# Mutating a nanobody against a diamine N-acetyltransferase

The target is a diamine N-acetyltransferase from Spirochaetaceae: MDNHIIELKEIGNENWRDVYKLEVFEEQKEFVADPGYYMCLCSYGSLWHPLAIYRDNAPIGFIMWAIDDEDNSCWLGGFLIDKNFQRKGCGRKALELIMKKLRTEKNPDSFALSYLPSNDASGLYYLLGFRETGEKEDDEIVARLKLKD

The starting nanobody, numbered sequentially along the chain: EVQLVESGGGLVQPGGSLRLSCAASGFPILFGRLAWFRQAPGKEREGVSGINTDKGSTYYADSVKGRFTISSDNAKNTVYLQMNSLRPEDTAVYYCARIEYPRTSRLRESNVKYWGKGTLVTVSS

This is the structural model for those sequences.
């Protein structure tokens, strides 16, 4: 049915401008910053690691990840899909891919993320197995996916 | 090279005010998470206040809520801590810190990547 290929790629000299140009819908900008901000955040630090999301060799999204070494959780942040590629299953596939990749590479005890209560993406996280823990980050709800008991 | 330079400490009477400054270099504070920690004589260093510059969100330890205000000036690459209604128990060396951790509201010393040298605040008659 869906014959499109979703891939994760490193961001560098050959593609950072394509990532910079990604846009979400205007009403979603209260939930995510611009891709340029996230790339700078990752570049000026050492904790967050950026990845570009591709569909059939075209950049369609961004995500970043970080390890919290106090509880061995892998945090996912800055997740966005370009407005022209939303609601086509690309976000779900990208999240599945990054979690599979990082389970193998980092062996975390859990994945973690946070979102504003009004963010429509919360339903996607629930379907992927994330559950709210009662924790908060500022006004954002924390949800976790446990990989180990 | 990342540097954090605190200033504004000094001796002040109980009930007085001080404003601490942390001038950052080597990175734009817009792309960082910055905080103030303090260490009183004979005590462990503790988180006081933090700021996430991308959303403007702030965090305060319960002991300073309502009395201290953290703020930033991205053009000057500087973070401030306005300390009002000072008490003798606020006496400490205050440190500016750049924190790298995924969460925005928690102040964990183990997640501090860069420390300033500190500025002494003494609250005494």
């Amino acid at each position: 049915m869906d014959n499109h290929i979703i891939e994760l790629k490193e961001i560098g000299n050959e593609n950072w401008r394509d990532v910079y140009k990604l846009e979400v819908f205007e009403e979603q900008k209260e939930f995510v910053a611009d891709p340029g901000y996230y790339m700078c955040l990752c570049s000026y630090g050492s904790l967050w690691h950026p990845l570009a999301i591709y569909r059939d060799n075209a950049p369609i999204g961004f995500i970043m990840w970080a390890i919290d070494d106090e509880d061995n959780s892998c945090w996912l942040g800055g997740f966005l899909i370009d407005k022209n590629f939303q609601r086509k299953g690309c976000g779900r596939k990208a999240l599945e891919l990054i979690m599979k990749k990082l389970r193998t590479e980092k062996n975390p005890d859990s994945f973690a993320l946070s979102y504003l209560p009004s963010n429509d993406a919360s339903g996607l996280y629930y379907l992927l197995g994330f559950r709210e823990t009662g924790e908060k980050e500022d006004d954002e709800i924390v949800a976790r996916l446990k990989l180990k008991d | 090279e990342v540097q954090l330079v605190e200033s504004g400490g000094g001796l002040v009477q109980p009930g007085g005010s001080l404003r601490l400054s942390c001038a950052a270099s080597g990175f734009p504070i817009l792309f960082g998470r910055l905080a103030w920690f303090r260490q009183a004589p004979g005590k462990e260093r503790e988180g006081v206040s933090g700021i996430n510059t991308d959303k403007g969100s702030t965090y305060y330890a319960d002991s300073v809520k309502g009395r201290f205000t953290i703020s930033s000036d991205n053009a000057k690459n500087t973070v401030y801590l306005q300390m009002n209604s000072l008490r003798p128990e606020d006496t400490a060396v205050y440190y500016c810190a750049r924190i790298e951790y995924p969460r925005t509201s928690r102040l964990r010393e183990s997640n501090v990547k860069y420390w300033g040298k500190g500025t002494l605040v003494t609250v005494s008659s």

All structures and binding changes here are computed predictions, not measurements.

## Leu30 to Trp and Asp54 to Trp

Is this double mutant a poorer binder than the starting nanobody?

Result: No, it is predicted to be equivalent.

In CDR1, Trp30 keeps leucine's packing and backbone hydrogen bond with the target's Tyr37. In CDR2, Trp54 lies against Tyr37 as aspartate did and also reaches the target's Ala33. The extra bulk brings no net gain, so the parent sequence, the best design so far, stays unchanged.

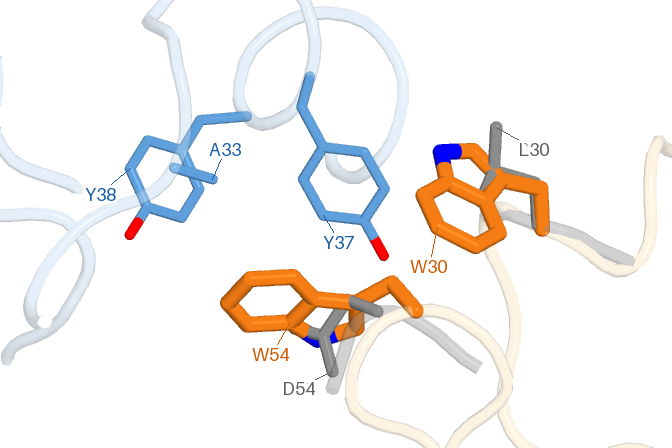
Leu30 to Trp and Asp54 to Trp near target Ala33, Tyr37 and Tyr38, with old side chains gray, new ones orange and target residues blue. Here and below, any dashes link polar atoms that lie close in one sampled model; the text counts only contacts that most of the models share.

## Leu30 to Tyr

What does Leu30 to Tyr do to binding?

Result: It leaves predicted binding about the same.

Tyrosine still rests on the target's Tyr37, but the backbone hydrogen bond disappears, while the binder's Glu100 adds packing against target Ser46. These small changes may cancel. Leu30 stays.

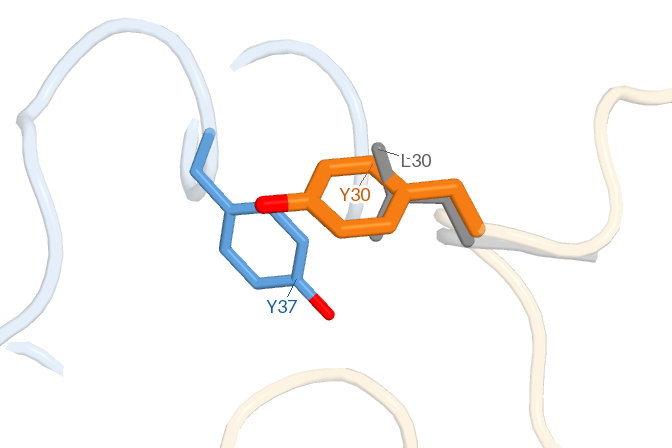
Leu30 to Tyr beside target Tyr37.

## Asn111 to Lys

Can I order Asn111 to Lys without worrying about losing binding?

Result: Yes, binding is predicted to improve greatly.

Asn111, in CDR3, only grazes the target's Glu70. Lysine is longer and positively charged: it packs against Glu70 and forms a salt bridge with neighboring Asp69. Matching this acidic loop's charge probably explains the gain. Lys111 joins the parent sequence.

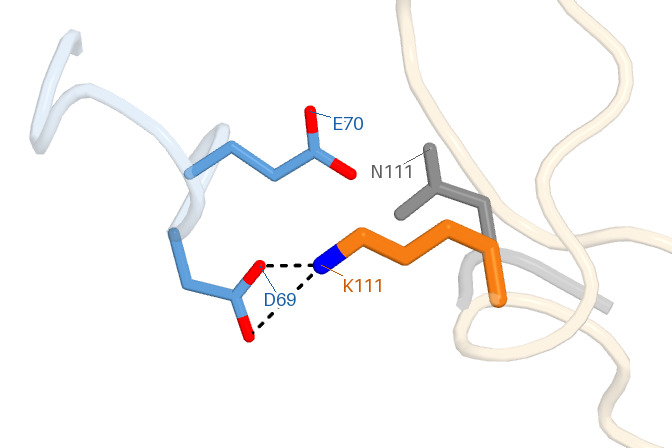
Asn111 to Lys near target Asp69 and Glu70.

## Phe31 to Tyr and Lys55 to Pro

Does the nanobody bind better with these two mutations?

Result: No, it is predicted to bind far worse.

In the parent sequence, Phe31 of CDR1 sits against the target's helical residues Tyr37, Cys40, Leu41 and Tyr44, and Lys55 of CDR2 forms a salt bridge with target Glu140. The mutant cannot be placed reliably on the target. Proline removes a charge and restricts the backbone, but this mutant alone cannot assign blame. Neither mutation is kept.

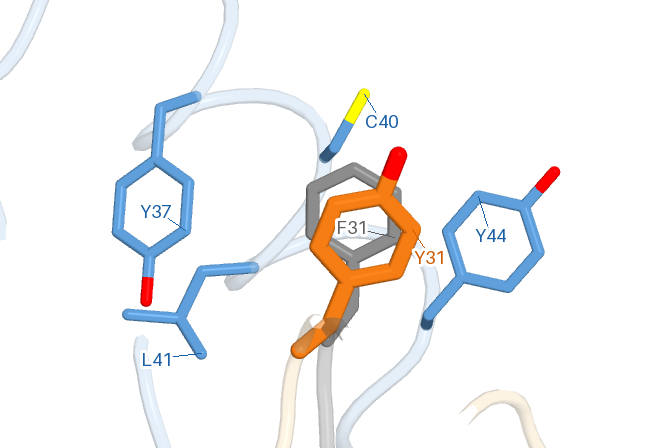
Phe31 to Tyr with target Tyr37, Cys40, Leu41 and Tyr44.

## Arg98 to Asp

Is the Arg98 to Asp mutant a poorer binder than the parent sequence?

Result: Yes, a far poorer one in the prediction.

Arg98, in CDR3, donates a hydrogen bond to the backbone of the target's Tyr44. Aspartate is short, negative and ordinarily unable to donate that bond, which may be why no dependable binding arrangement emerges. Arg98 stays.

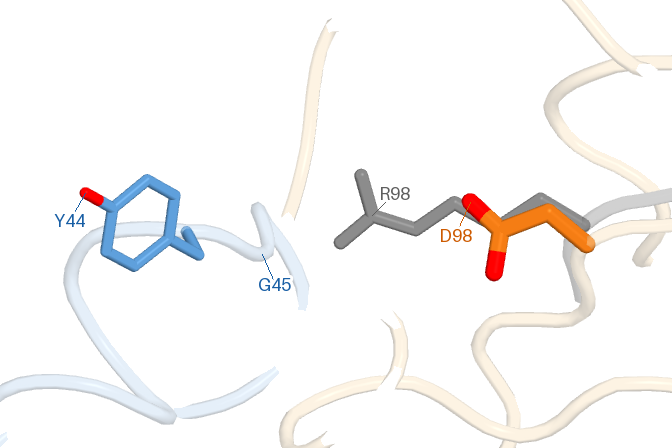
Arg98 to Asp near target Tyr44 and Gly45.

## Asp54 to Tyr

How does Asp54 to Tyr affect binding?

Result: It enhances predicted binding.

Asp54 packs against the target's Tyr37 and, in the current parent sequence, hydrogen bonds to it. Tyrosine gives up that bond but covers both Tyr37 and Ala33, plausibly a better match for their nonpolar surfaces. Tryptophan reached the same residues without a gain, though alongside Trp30, so aromatic bulk is no guarantee. Tyr54 is carried forward.

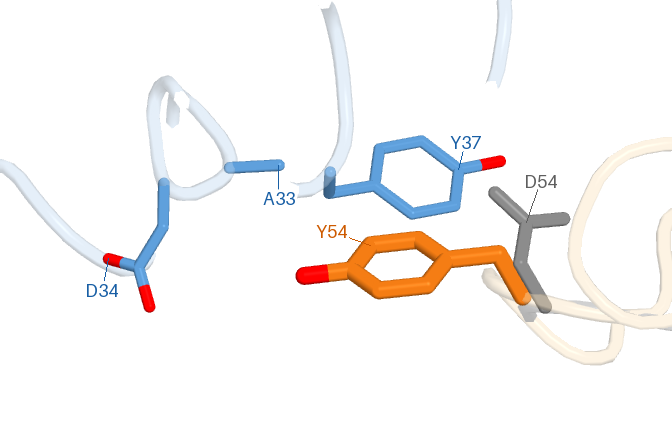
Asp54 to Tyr near target Ala33, Asp34 and Tyr37.

## Arg108 to Lys

Can I make Arg108 to Lys without giving up binding?

Result: Yes, binding is expected to improve.

At this CDR3 position, both residues pack against the target's Glu70 and form a salt bridge with it. The difference lies nearby: the binder's Lys111 now also pairs with Glu70, while its Tyr101 loses a hydrogen bond there. The slimmer lysine may let two positive groups share one carboxylate. Lys108 is kept.

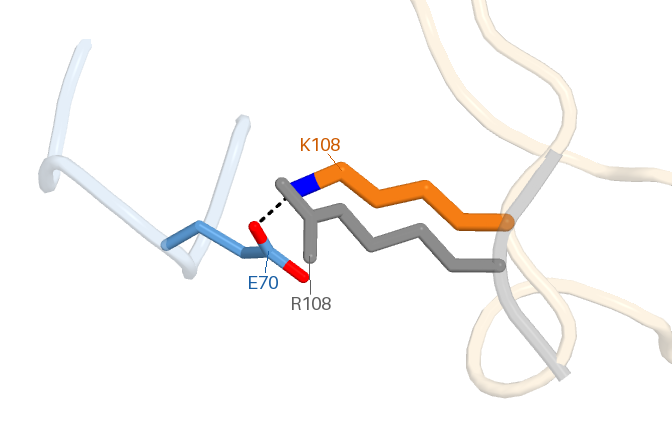
Arg108 to Lys beside target Glu70.

## Glu100 to Leu

Does the nanobody bind better with Glu100 to Leu?

Result: No, modelled binding is far worse.

Glu100, in CDR3, lies against the target's Gly45 and hydrogen bonds to both the backbone and side chain of Ser46. Leucine has no polar group to do this and merely brushes target Leu47. New hydrogen bonds from the binder's Leu30 backbone and Tyr101 evidently do not compensate. Glu100 stays.

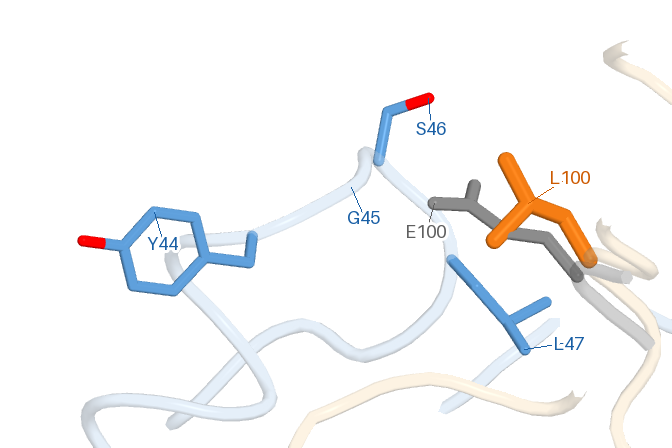
Glu100 to Leu near target Tyr44, Gly45, Ser46 and Leu47.

## Lys111 to Asp

Is the Lys111 to Asp mutant a poorer binder than the parent sequence?

Result: Yes, it is predicted to be poorer.

The salt bridges to target Asp69 and Glu70 vanish, and aspartate finds no stable partner. The binder's Ser105 also loses its hydrogen bonds to target Glu137. With lysine ahead of both asparagine and aspartate, this position appears to favor positive charge. Lys111 stays.

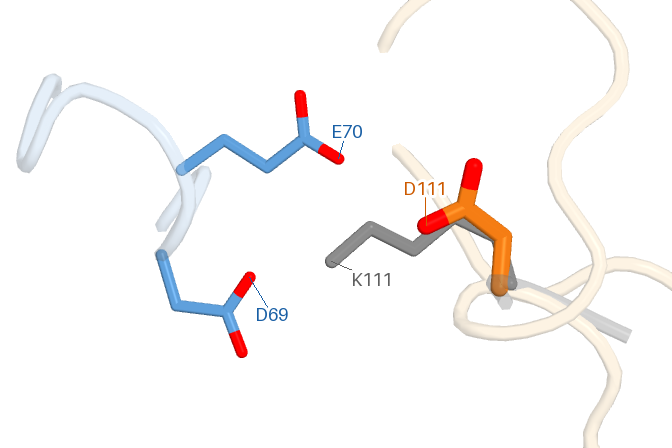
Lys111 to Asp near target Asp69 and Glu70.

## Leu30 to Phe

What happens to binding with Leu30 to Phe?

Result: Predicted binding is impaired.

By now Leu30 makes only glancing contact with the target's Tyr37. Phenylalanine packs against it, yet fares worse, which the contacts do not explain. None of the aromatic residues tried here has brought an improvement, and Leu30 stays.

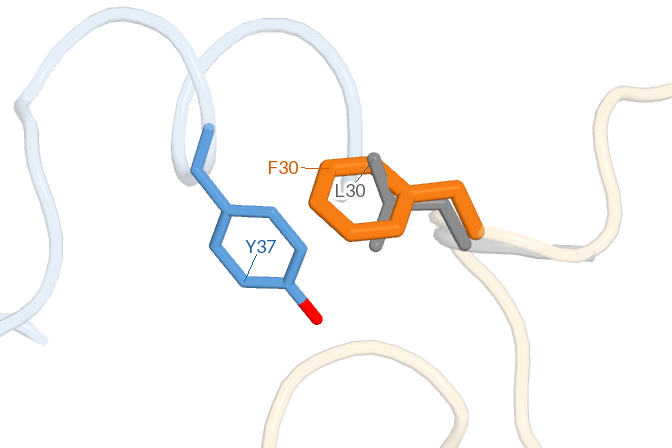
Leu30 to Phe beside target Tyr37.

## Ser105 to Thr

Is Ser105 to Thr safe to order?

Result: Yes, predicted binding holds roughly steady.

Ser105, in CDR3, touches the target's Glu137 and hydrogen bonds to it through both backbone and side chain. Threonine, with its extra methyl group, trades these contacts for packing against target Asp138. The exchange looks about even, so Ser105 stays.

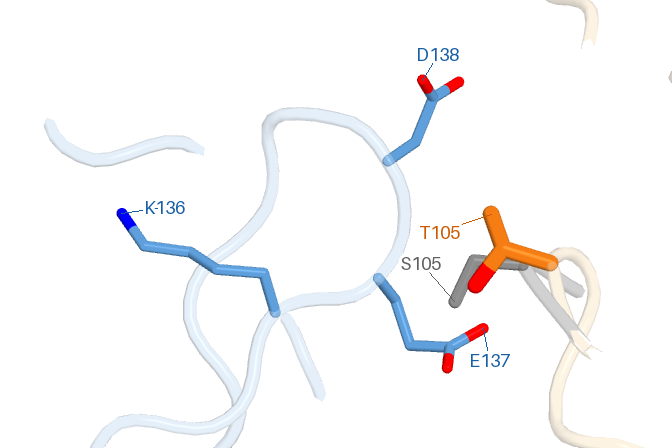
Ser105 to Thr near target Lys136, Glu137 and Asp138.

## Phe31 to Tyr and Thr104 to Pro

Does this pair make the nanobody bind better?

Result: Yes, it is predicted to bind better.

Tyr31 covers the same target residues as phenylalanine. In CDR3, Pro104 gives up threonine's hydrogen bonds to target Glu137 and hardly contacts it, and the binder's Pro102 leaves target Asp68. In return, the binder gains hydrogen bonds from Arg33 to target Tyr37 and from Ser105 to the backbone of target Asp138, plus a salt bridge from Lys55 to target Asp139.

Proline may stiffen the loop usefully, but neither mutation can be credited alone. Both are carried forward. Since Tyr31 is tolerated here, Pro55 becomes the likelier cause of the earlier loss.

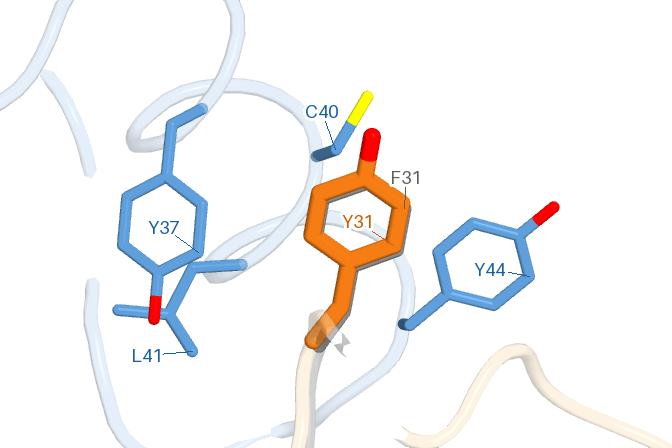
Phe31 to Tyr against target Tyr37, Cys40, Leu41 and Tyr44.

## Lys113 to Arg

Is the Lys113 to Arg mutant a poorer binder than the parent sequence?

Result: No, the two are predicted to be about equal.

Lys113, in CDR3, hydrogen bonds to the target's Ser46, which arginine only skims. The binder's Glu100 loses its packing on target Gly45, while its Tyr59 gains packing on target Asp138. The lysine's bond seems dispensable, but with nothing gained overall, Lys113 stays.

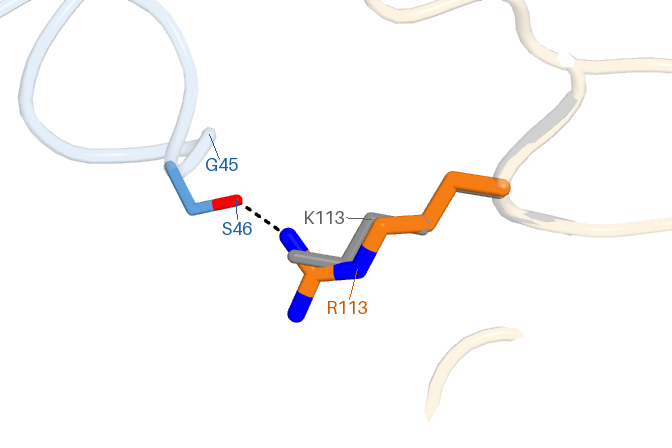
Lys113 to Arg near target Gly45 and Ser46.

## Arg103 to Asn

What does Arg103 to Asn do to binding?

Result: It sharply impairs predicted binding.

Arg103, in CDR3, lies against the target's Trp75 and Glu137 and forms a salt bridge with Glu135, despite the like charge of target Arg144 nearby. Asparagine retains only the Trp75 contact. The binder's Arg33, Lys55 and Ser105 also lose polar interactions, although its Glu100 and Pro102 gain packing. Arginine's reach and charge apparently outweigh any repulsion, and it stays.

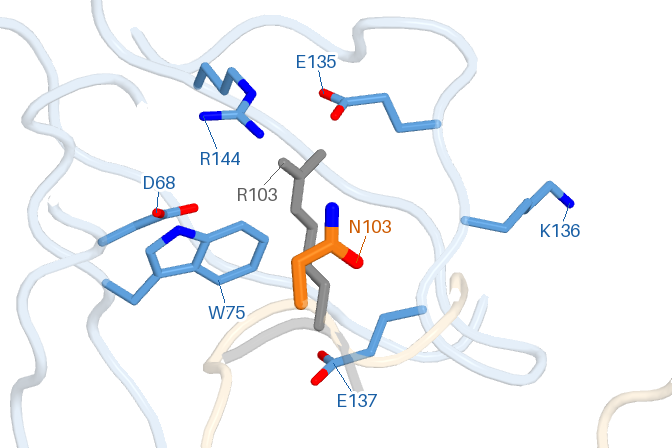
Arg103 to Asn among target Trp75, Glu135, Glu137 and Arg144.

## Pro104 to Tyr

Can I order Pro104 to Tyr without risking binding?

Result: No, binding is expected to drop.

Unlike proline, tyrosine has a backbone NH, and a backbone hydrogen bond to target Glu137 returns. The binder's Pro102 also regains target Asp68. However, the hydrogen bonds from binder Arg33 to target Tyr37 and from binder Ser105 to target Asp138 are lost. This suggests proline contributes through loop shape rather than direct contact. Pro104 stays.

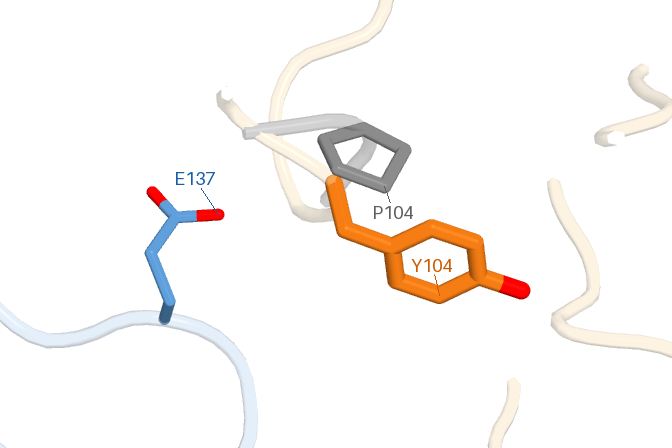
Pro104 to Tyr beside target Glu137.

## Ser57 to Arg

Does the nanobody bind better with Ser57 to Arg?

Result: No, predicted binding is worse.

Ser57, in CDR2, hydrogen bonds to the target's Asp138. Arginine instead forms salt bridges with target Asp139 and Glu140, but the binder's Lys55 loses Asp139, and its Arg33 and Ser105 lose hydrogen bonds. The new charge seems to compete with Lys55 for partners. Ser57 stays.

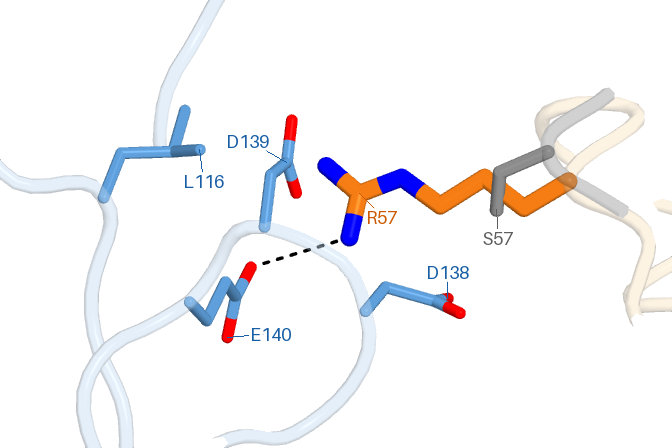
Ser57 to Arg near target Asp138, Asp139 and Glu140.

## The final design

The best design carries Phe31 to Tyr, Asp54 to Tyr, Thr104 to Pro, Arg108 to Lys and Asn111 to Lys. It is predicted to bind far better than the starting nanobody, with a confidently modelled interface.

Its sequence: EVQLVESGGGLVQPGGSLRLSCAASGFPILYGRLAWFRQAPGKEREGVSGINTYKGSTYYADSVKGRFTISSDNAKNTVYLQMNSLRPEDTAVYYCARIEYPRPSRLKESKVKYWGKGTLVTVSS

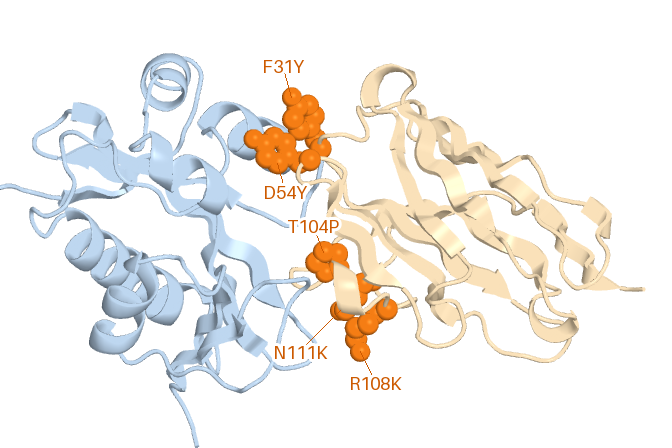
The final complex, with the target pale blue, the binder pale orange and mutated side chains as orange spheres.

## What this target wants from a binder

On the target's helical face, from Tyr37 to Tyr44, the predictions favor aromatic packing from binder positions 31 and 54, with tyrosine at both in the best design. Beside it, they favor polar anchors: binder Arg98 for the backbone of target Tyr44, and binder Glu100 for target Ser46. The binder's Pro102, never varied, rests against target Leu47, Trp48 and Trp75.

At the acidic loops, the predictions favor well-placed positive charge: binder Lys108 and Lys111 at target Asp69 and Glu70, binder Arg103 at target Glu135, and probably binder Lys55 at target Asp139 and Glu140. They also prefer proline to tyrosine at binder position 104, and tolerate conservative swaps at 105 and 113.

They argue against aspartate at binder positions 98 and 111, leucine at 100, asparagine at 103 and probably proline at 55. Aromatic rings at 30 offer no predicted benefit, and arginine at 57 is disfavored, apparently because its new salt bridges displace existing contacts.